Redesigning an antibody against an Asp23/Gls24 family protein

The target is an Asp23/Gls24 family envelope stress response protein from Bacillota: MKEFVGGSCYVANEVIDTVIAQAAAKVEGVSQVRGYDAKNGRLKSHYDKLIQTESQDGHLITALTLSVSRDAVIKDVVYQAQVAIKEEVESMFGLVCDRVDVVVI

The starting antibody Fv, numbered sequentially along each chain: VH: EVQLVESGGGLVQPGGSLRLSCAASGFSISDYRIHWVRKAPGKGLEWVARINAALGVTRYADSVKGRFTISADTSKNTAYLQMNSLRAEDTAVYYCSRSYHSDSSGFAYWGQGTLVTVSS VL: DIQMTQSPSSLSASVGDRVTITCRASQDIYNYLAWYQEKPGKAPKLLIYSADSLESGVPSRFSGSRSGTDFTLTISSLQPEDFATYYCQQDLGDIATFGQGTKVEIK

The two are predicted to dock like this:
Amino acid sequence: MKEFVGGSCYVANEVIDTVIAQAAAKVEGVSQVRGYDAKNGRLKSHYDKLIQTESQDGHLITALTLSVSRDAVIKDVVYQAQVAIKEEVESMFGLVCDRVDVVVI
Amino acid sequence: EVQLVESGGGLVQPGGSLRLSCAASGFSISDYRIHWVRKAPGKGLEWVARINAALGVTRYADSVKGRFTISADTSKNTAYLQMNSLRAEDTAVYYCSRSYHSDSSGFAYWGQGTLVTVSS
Amino acid sequence: DIQMTQSPSSLSASVGDRVTITCRASQDIYNYLAWYQEKPGKAPKLLIYSADSLESGVPSRFSGSRSGTDFTLTISSLQPEDFATYYCQQDLGDIATFGQGTKVEIK
Repeated sequence: MKEFVGGSCYVANEVIDTVIAQAAAKVEGVSQVRGYDAKNGRLKSHYDKLIQTESQDGHLITALTLSVSRDAVIKDVVYQAQVAIKEEVESMFGLVCDRVDVVVI
Repeated sequence: EVQLVESGGGLVQPGGSLRLSCAASGFSISDYRIHWVRKAPGKGLEWVARINAALGVTRYADSVKGRFTISADTSKNTAYLQMNSLRAEDTAVYYCSRSYHSDSSGFAYWGQGTLVTVSS
Repeated sequence: DIQMTQSPSSLSASVGDRVTITCRASQDIYNYLAWYQEKPGKAPKLLIYSADSLESGVPSRFSGSRSGTDFTLTISSLQPEDFATYYCQQDLGDIATFGQGTKVEIK
């Protein structure tokens, strides 16, 4: 949570997790992000076990589960998803993203 | 059915050590945060520690930081509380419970508790 | 650390009474607040989560509300099985904190 002189800003965990899922879903070669409904842009019920995020003192780590299209190189897609998540979380929330763990199914 | 079963409580001298276990069934401990909460005689509930086993993240109450270590063995679906440098004020019934990672659904499932007595 | 100040520490009431217990958080915790019931020799039982959501299987005479950093548990008509100790708990941030408890006793 960031604060400034004119008040405070609280960002709900679901908002952070939605941004993580959206960033991953936009990566070429990612066919699905488990726990995320890409058609409607929303997290699914009980997504909690599928997108897990912990934060402390402006630092964040996260884990998620992806499927990758058959034509894609898994390692390249995973790397691009990790980069995309890190960049978006850092730019949108001003957090430092230390680790993104990815499970491919 | 969701179950949590604590074990490992007993009588220990001040300065001693004890390891508690929280065996989970009906769910994977990788899917939830696991917590330890204690109740000392004549006192209220006190949260002690939590672990997110999937991410390897732990948190501790100030009263136990540096002395207690929470850990998990996902292959045994069991969380542990290693308690070192025990003091009389650590005497309590110790419960384990679970919660979600991302929302505040409270602690709906608890074990039966295990008694730790720290006495000369 | 977020401190939870619970009041009263104890109260006496009769079956059928409306009972109100309050918690005040030392800082804004939004709706990250739960209420528990504890009876001697038993694990705590979750009553209310997210400040005002009733846990499955909990009687509808229990309710929770929030006004800023003040949270209230209400029992609309006290029953014999409701004599117990009640705790609030915040779960915002890195550590959880319980209030000190409110013992509800028979008058």

Every structure and binding effect described here is computed, not measured.

Round 1. Q: What do heavy S30T and light D94N do?
A: They are predicted to boost binding, making this the current lead. Heavy Thr30 keeps serine's backbone hydrogen bond to target Gln52. Light Asn94 trades contact with target Gln56 for a hydrogen bond to the Ser55 backbone. Removing a negative charge near target Asp57 may also help.

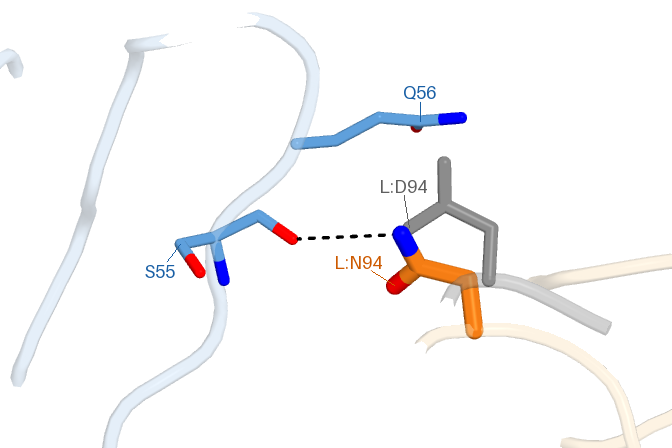
Light D94N beside target Ser55 and Gln56, with the old side chain gray, the new one orange and target residues blue. Throughout, dashed lines are the polar contacts of just the one model drawn; some don't hold up in repeat predictions, and the text doesn't count them.

Round 2. Q: How do heavy A54V, Y100L and H101R fare?
A: Predicted binding is essentially unchanged, so the lead stays. Val54 fits closer to target Gln52, and Leu100 keeps tyrosine's contact with target Asp48. Arg101 gains a salt bridge to target Asp17 but loses histidine's hydrogen bonds, perhaps an even trade.

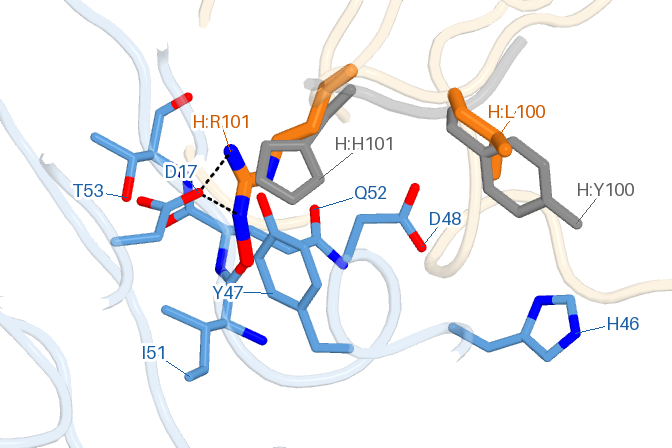
Heavy H101R and Y100L near target Asp17, Asp48 and Thr53.

Round 3. Q: What about heavy L55F with R59V?
A: Predicted binding is reduced. Phe55 loses leucine's contact with target Thr53 and its backbone hydrogen bond to target Arg99. Short, nonpolar Val59 cannot reproduce arginine's hydrogen bond to target Gln56. Either loss could matter.

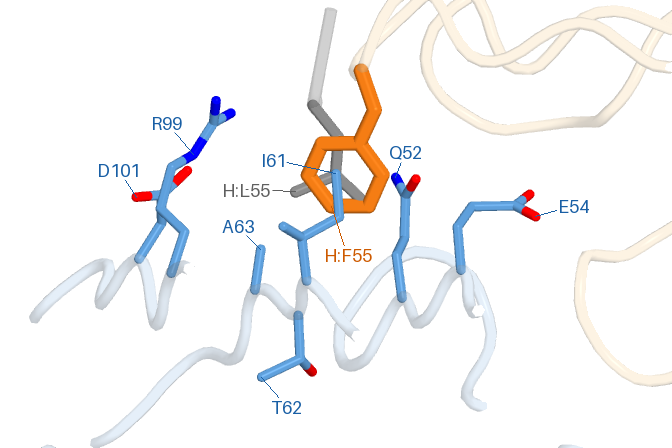
Heavy L55F near target Ile61, Ala63 and Arg99.

Round 4. Q: What happens with heavy H101S and light Y32H?
A: The pair is predicted to diminish binding. Heavy Ser101 only grazes target Asp48, Gln52 and Thr53, where histidine nestled. Light His32 still hydrogen-bonds to target Tyr10 but no longer rests against it. Both smaller side chains probably leave gaps.

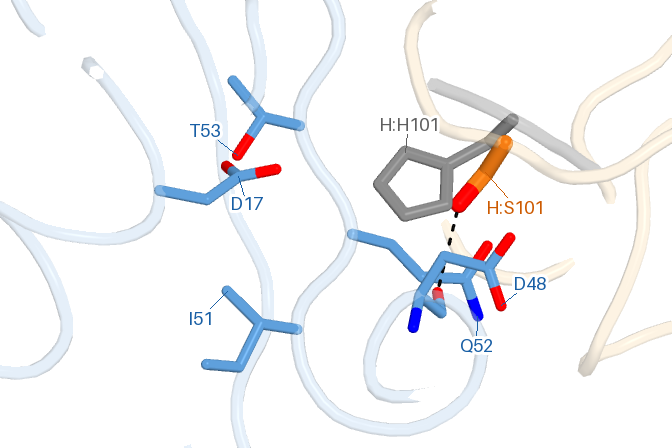
Heavy H101S near target Asp48, Gln52 and Thr53.

Round 5. Q: And heavy H101I alone?
A: Predicted binding is improved, and Ile101 joins the lead. This CDR-H3 residue gives up histidine's side-chain hydrogen bonds, keeping a backbone bond to target Asp48 and contact with Gln52. The contacts don't explain the gain, though nonpolar bulk may be cheaper to bury here.

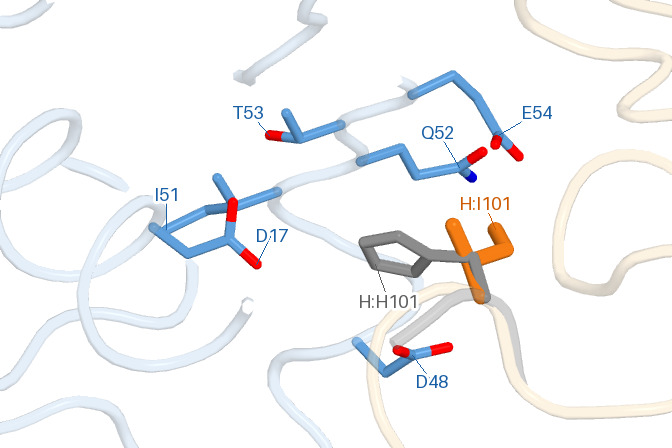
Heavy H101I near target Asp48 and Gln52.

Round 6. Q: What comes of heavy A54L and S102R with light L92F?
A: They are predicted to boost binding, and all are carried forward. Heavy Arg102 gives up serine's hydrogen bond to target Tyr47 but forms a salt bridge with Asp17 and hydrogen bonds with Asn13 and Ser55. Heavy Leu54 settles against target Gln52, while light Phe92 maintains contact with target Tyr10. These gains seem to outweigh heavy Arg50's lost salt bridge to target Glu54.

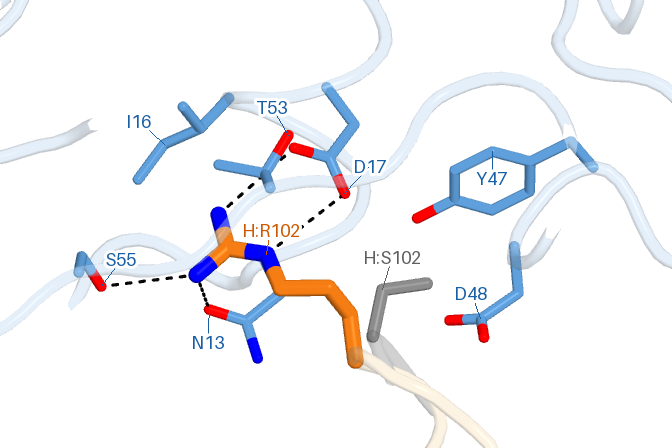
Heavy S102R near target Asn13, Asp17 and Ser55.

Round 7. Q: How does heavy L54F pair with light Y32L?
A: Predicted binding is sharply reduced. Heavy Phe54 extends to target Ala63, but light Leu32, lacking tyrosine's hydroxyl, loses hydrogen bonds to target Tyr10 and Asn13. Heavy Tyr100 and Ile101 also let go of target Asp48, suggesting that CDR-H3 shifts.

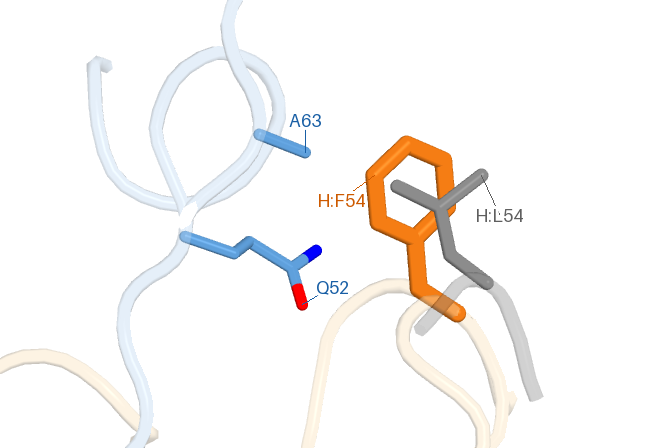
Heavy L54F beside target Gln52 and Ala63.

Round 8. Q: What do heavy R33K and R102Q change?
A: They are predicted to diminish binding. Lys33 stays positive but loses the salt bridge to target Glu54, although heavy Arg50 picks one up. Neutral Gln102 lies against target Tyr47 and Asp48, abandoning Asp17, Asn13 and Ser55. Arginine's reach may matter at both positions.

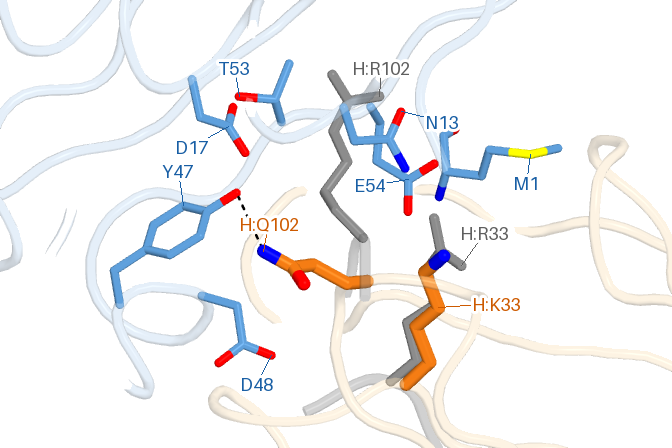
Heavy R102Q and R33K near target Asp17, Asp48 and Glu54.

Round 9. Q: How about heavy D31E and R102T?
A: Predicted binding is reduced. Glu31 touches target Lys49 just as aspartate does. Thr102 hydrogen-bonds to target Tyr47 but lacks the length and charge to pair with Asp17, making it the likelier cause.

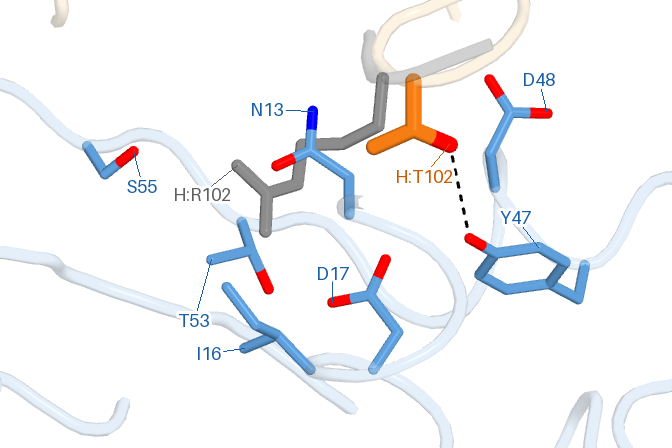
Heavy R102T near target Asn13, Asp17 and Tyr47.

Round 10. Q: What follows from heavy D31Q, N52Y and R102H?
A: Predicted binding falls steeply, and the complex cannot be modelled reliably. In the lead, heavy Asn52 hydrogen-bonds to target Gln52 and Glu54, where tyrosine may be too bulky. Losing Arg102's salt bridge could add to the cost.

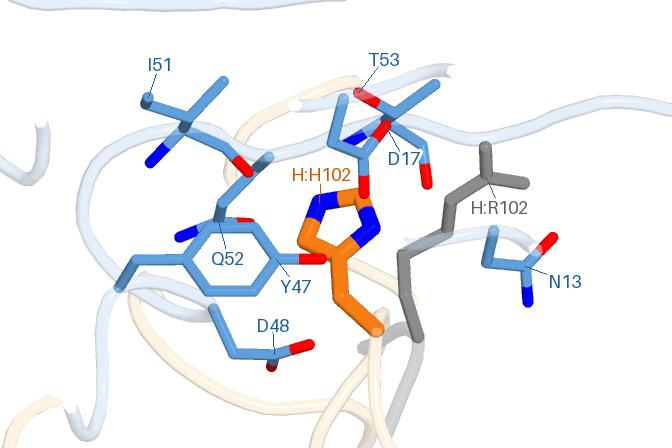
Heavy R102H, laid onto the earlier design's pose, near target Asn13 and Asp17.

Round 11. Q: What about heavy R33Y and L55Y with light Y30I?
A: Predicted binding is greatly reduced, with no dependable bound arrangement. The replacements remove heavy Arg33's charge opposite target Glu54, enlarge heavy Leu55 beside target Ile61, and take away the light-chain ring at position 30 that touches target Tyr10. Their effects cannot be separated.

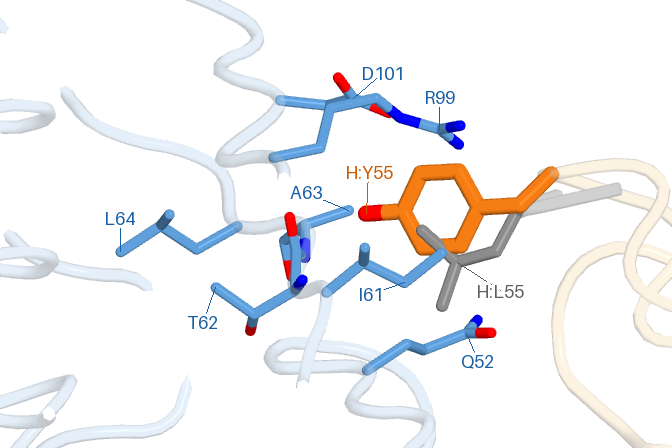
Heavy L55Y, laid onto the earlier design's pose, near target Ile61 and Arg99.

Round 12. Q: What if heavy I101H and R102S restore the starting residues?
A: The reversal is predicted to diminish binding. His101 and Ser102 both hydrogen-bond to target Asp48, but the Asp17 salt bridge disappears. Heavy Leu54 and light Phe92 are still present, so the result supports the Ile101 and Arg102 pair.

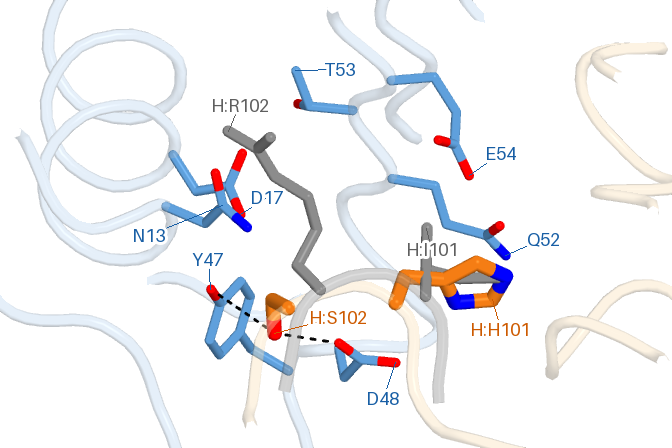
Heavy R102S and I101H near target Asp17, Tyr47 and Asp48.

Round 13. Q: How do heavy D31W, N52L and L55H fare?
A: Predicted binding drops sharply, and the antibody's placement is uncertain. Trp31 adds bulk at a position facing target Lys49. Leu52 cannot make asparagine's side-chain hydrogen bonds, while His55 brings polarity to the position beside target Ile61. Any could be a mismatch.

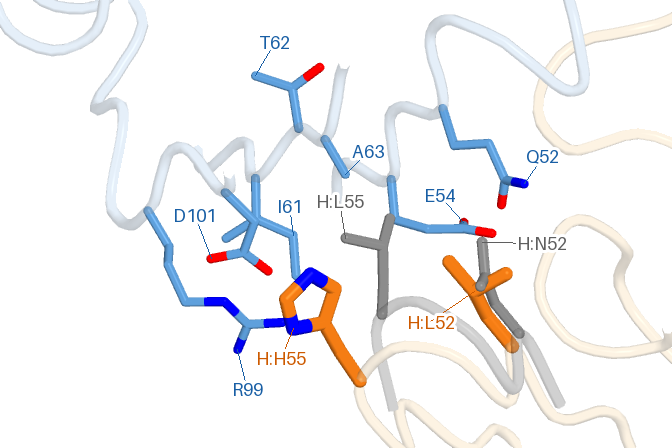
Heavy L55H and N52L, laid onto the earlier design's pose, near target Gln52, Glu54 and Ile61.

Round 14. Q: What do heavy R33A, V57W and R59N bring?
A: They are predicted to diminish binding greatly. Trp57 extends valine's footprint to target Ser55 and Gln56, and Asn59 keeps a hydrogen bond to Gln56. However, Ala33 loses target Glu54, and CDR-H3 loosens around target Asp48. Heavy Arg50 bridges to Glu54 instead, apparently without making up the loss.

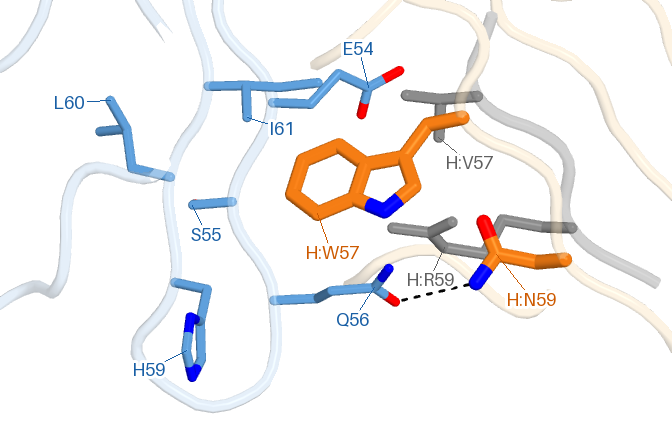
Heavy V57W and R59N near target Glu54, Gln56 and Ile61.

Round 15. Q: What does heavy T30I do?
A: Predicted binding is about the same, and Thr30 stays. The hydrogen bond to target Gln52 comes from the backbone, which probably explains why serine, threonine and isoleucine all make it.

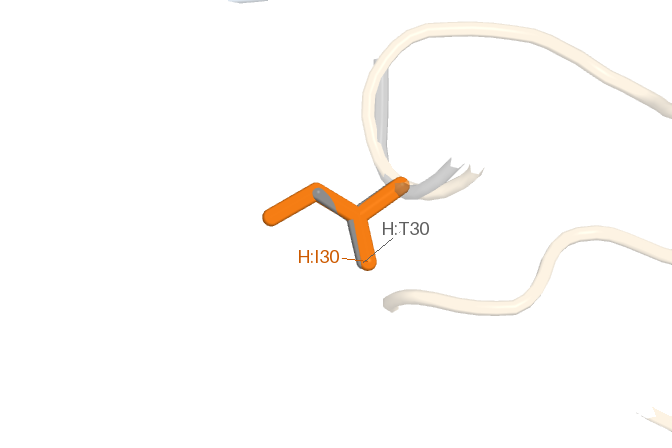
Heavy T30I, with no target residue close enough to be drawn.

Round 16. Q: And light F92Y?
A: Predicted binding holds steady, so the lead keeps Phe92. Both rings rest against target Tyr10, and the added hydroxyl finds no target partner.

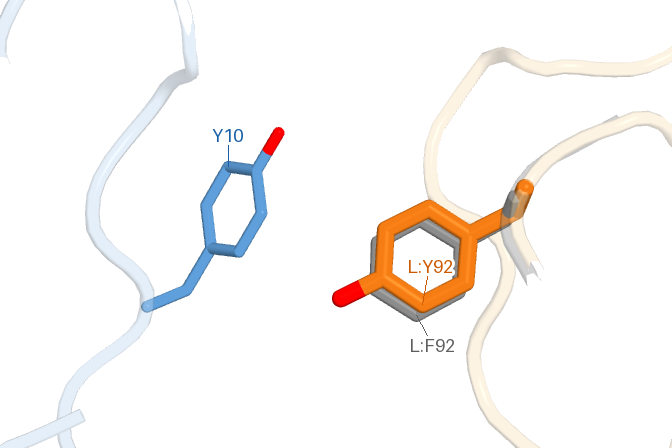
Light F92Y beside target Tyr10.

Round 17. Q: What happens with heavy R33G and L55E?
A: Predicted binding is severely reduced, leaving no trustworthy complex. Gly33 removes the salt bridge partner of target Glu54. Glu55 puts a negative charge where leucine touches that same glutamate and target Ile61, plausibly causing repulsion.

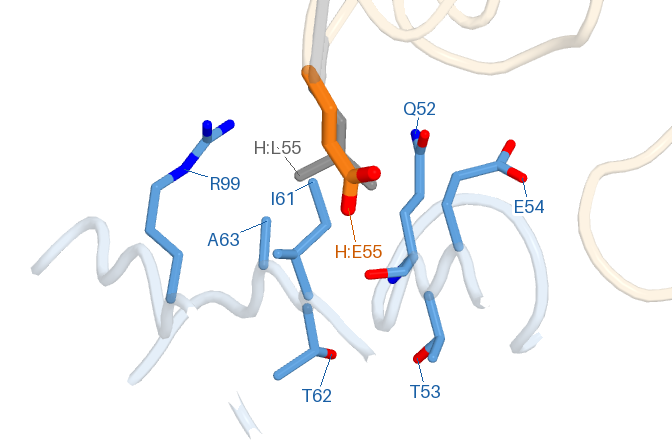
Heavy L55E, laid onto the earlier design's pose, near target Glu54 and Ile61.

Round 18. Q: How does heavy L55I compare?
A: Predicted binding is largely unchanged, and Leu55 stays. Isoleucine trades target Thr53 for Ala63 while keeping Gln52, Glu54, Ile61 and the backbone bond to Arg99. Similar size and nonpolar character seem sufficient.

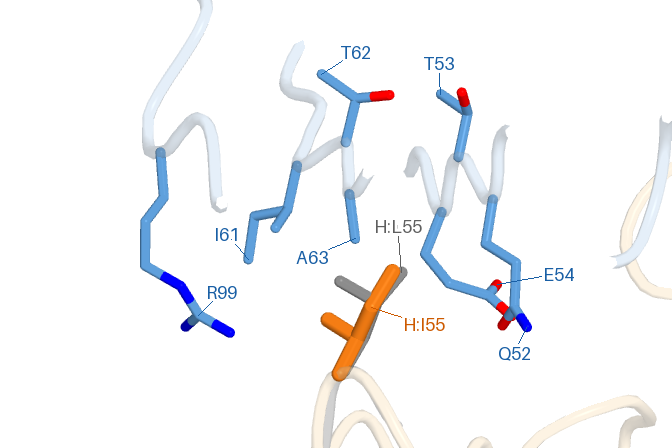
Heavy L55I near target Ile61, Ala63 and Arg99.

The best design comes from round 6 and is predicted to bind far better than the start. It carries heavy S30T, A54L, H101I and S102R with light L92F and D94N: VH: EVQLVESGGGLVQPGGSLRLSCAASGFSITDYRIHWVRKAPGKGLEWVARINALLGVTRYADSVKGRFTISADTSKNTAYLQMNSLRAEDTAVYYCSRSYIRDSSGFAYWGQGTLVTVSS VL: DIQMTQSPSSLSASVGDRVTITCRASQDIYNYLAWYQEKPGKAPKLLIYSADSLESGVPSRFSGSRSGTDFTLTISSLQPEDFATYYCQQDFGNIATFGQGTKVEIK

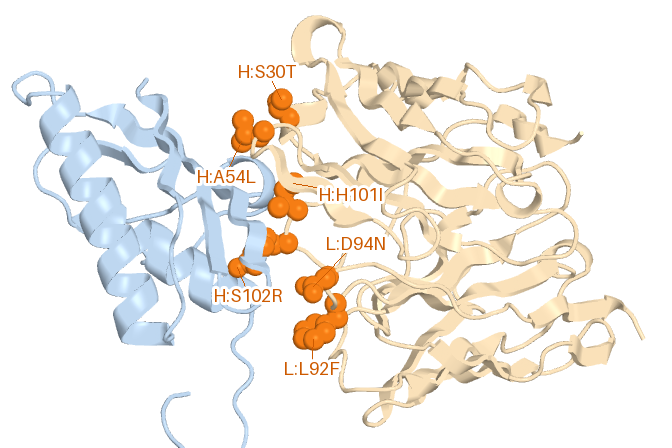
The final complex, with the target pale blue, the binder pale orange and side chains that differ from the start as orange spheres.

What does this target want? The predictions favor arginines at heavy 33 and 102, opposite target Glu54 and Asp17. Along the target strand from Gln52 to Gln56, they favor a small hydrogen-bonding residue at heavy 52, leucine or isoleucine at heavy 55, and arginine at heavy 59. Isoleucine suits heavy 101, beside target Asp48 and Gln52. Around target Tyr10, they favor keeping light Tyr30 and Tyr32, and accept phenylalanine or tyrosine at light 92. Neutral asparagine appears to suit light 94, near target Asp57, while heavy 30 is tolerant.

The predictions discourage replacing those arginines or heavy Asn52, shrinking light Tyr32, and putting rings or negative charge at heavy 55. Most of these preferences are inferred from combined replacements; only the gain from heavy Ile101 is isolated.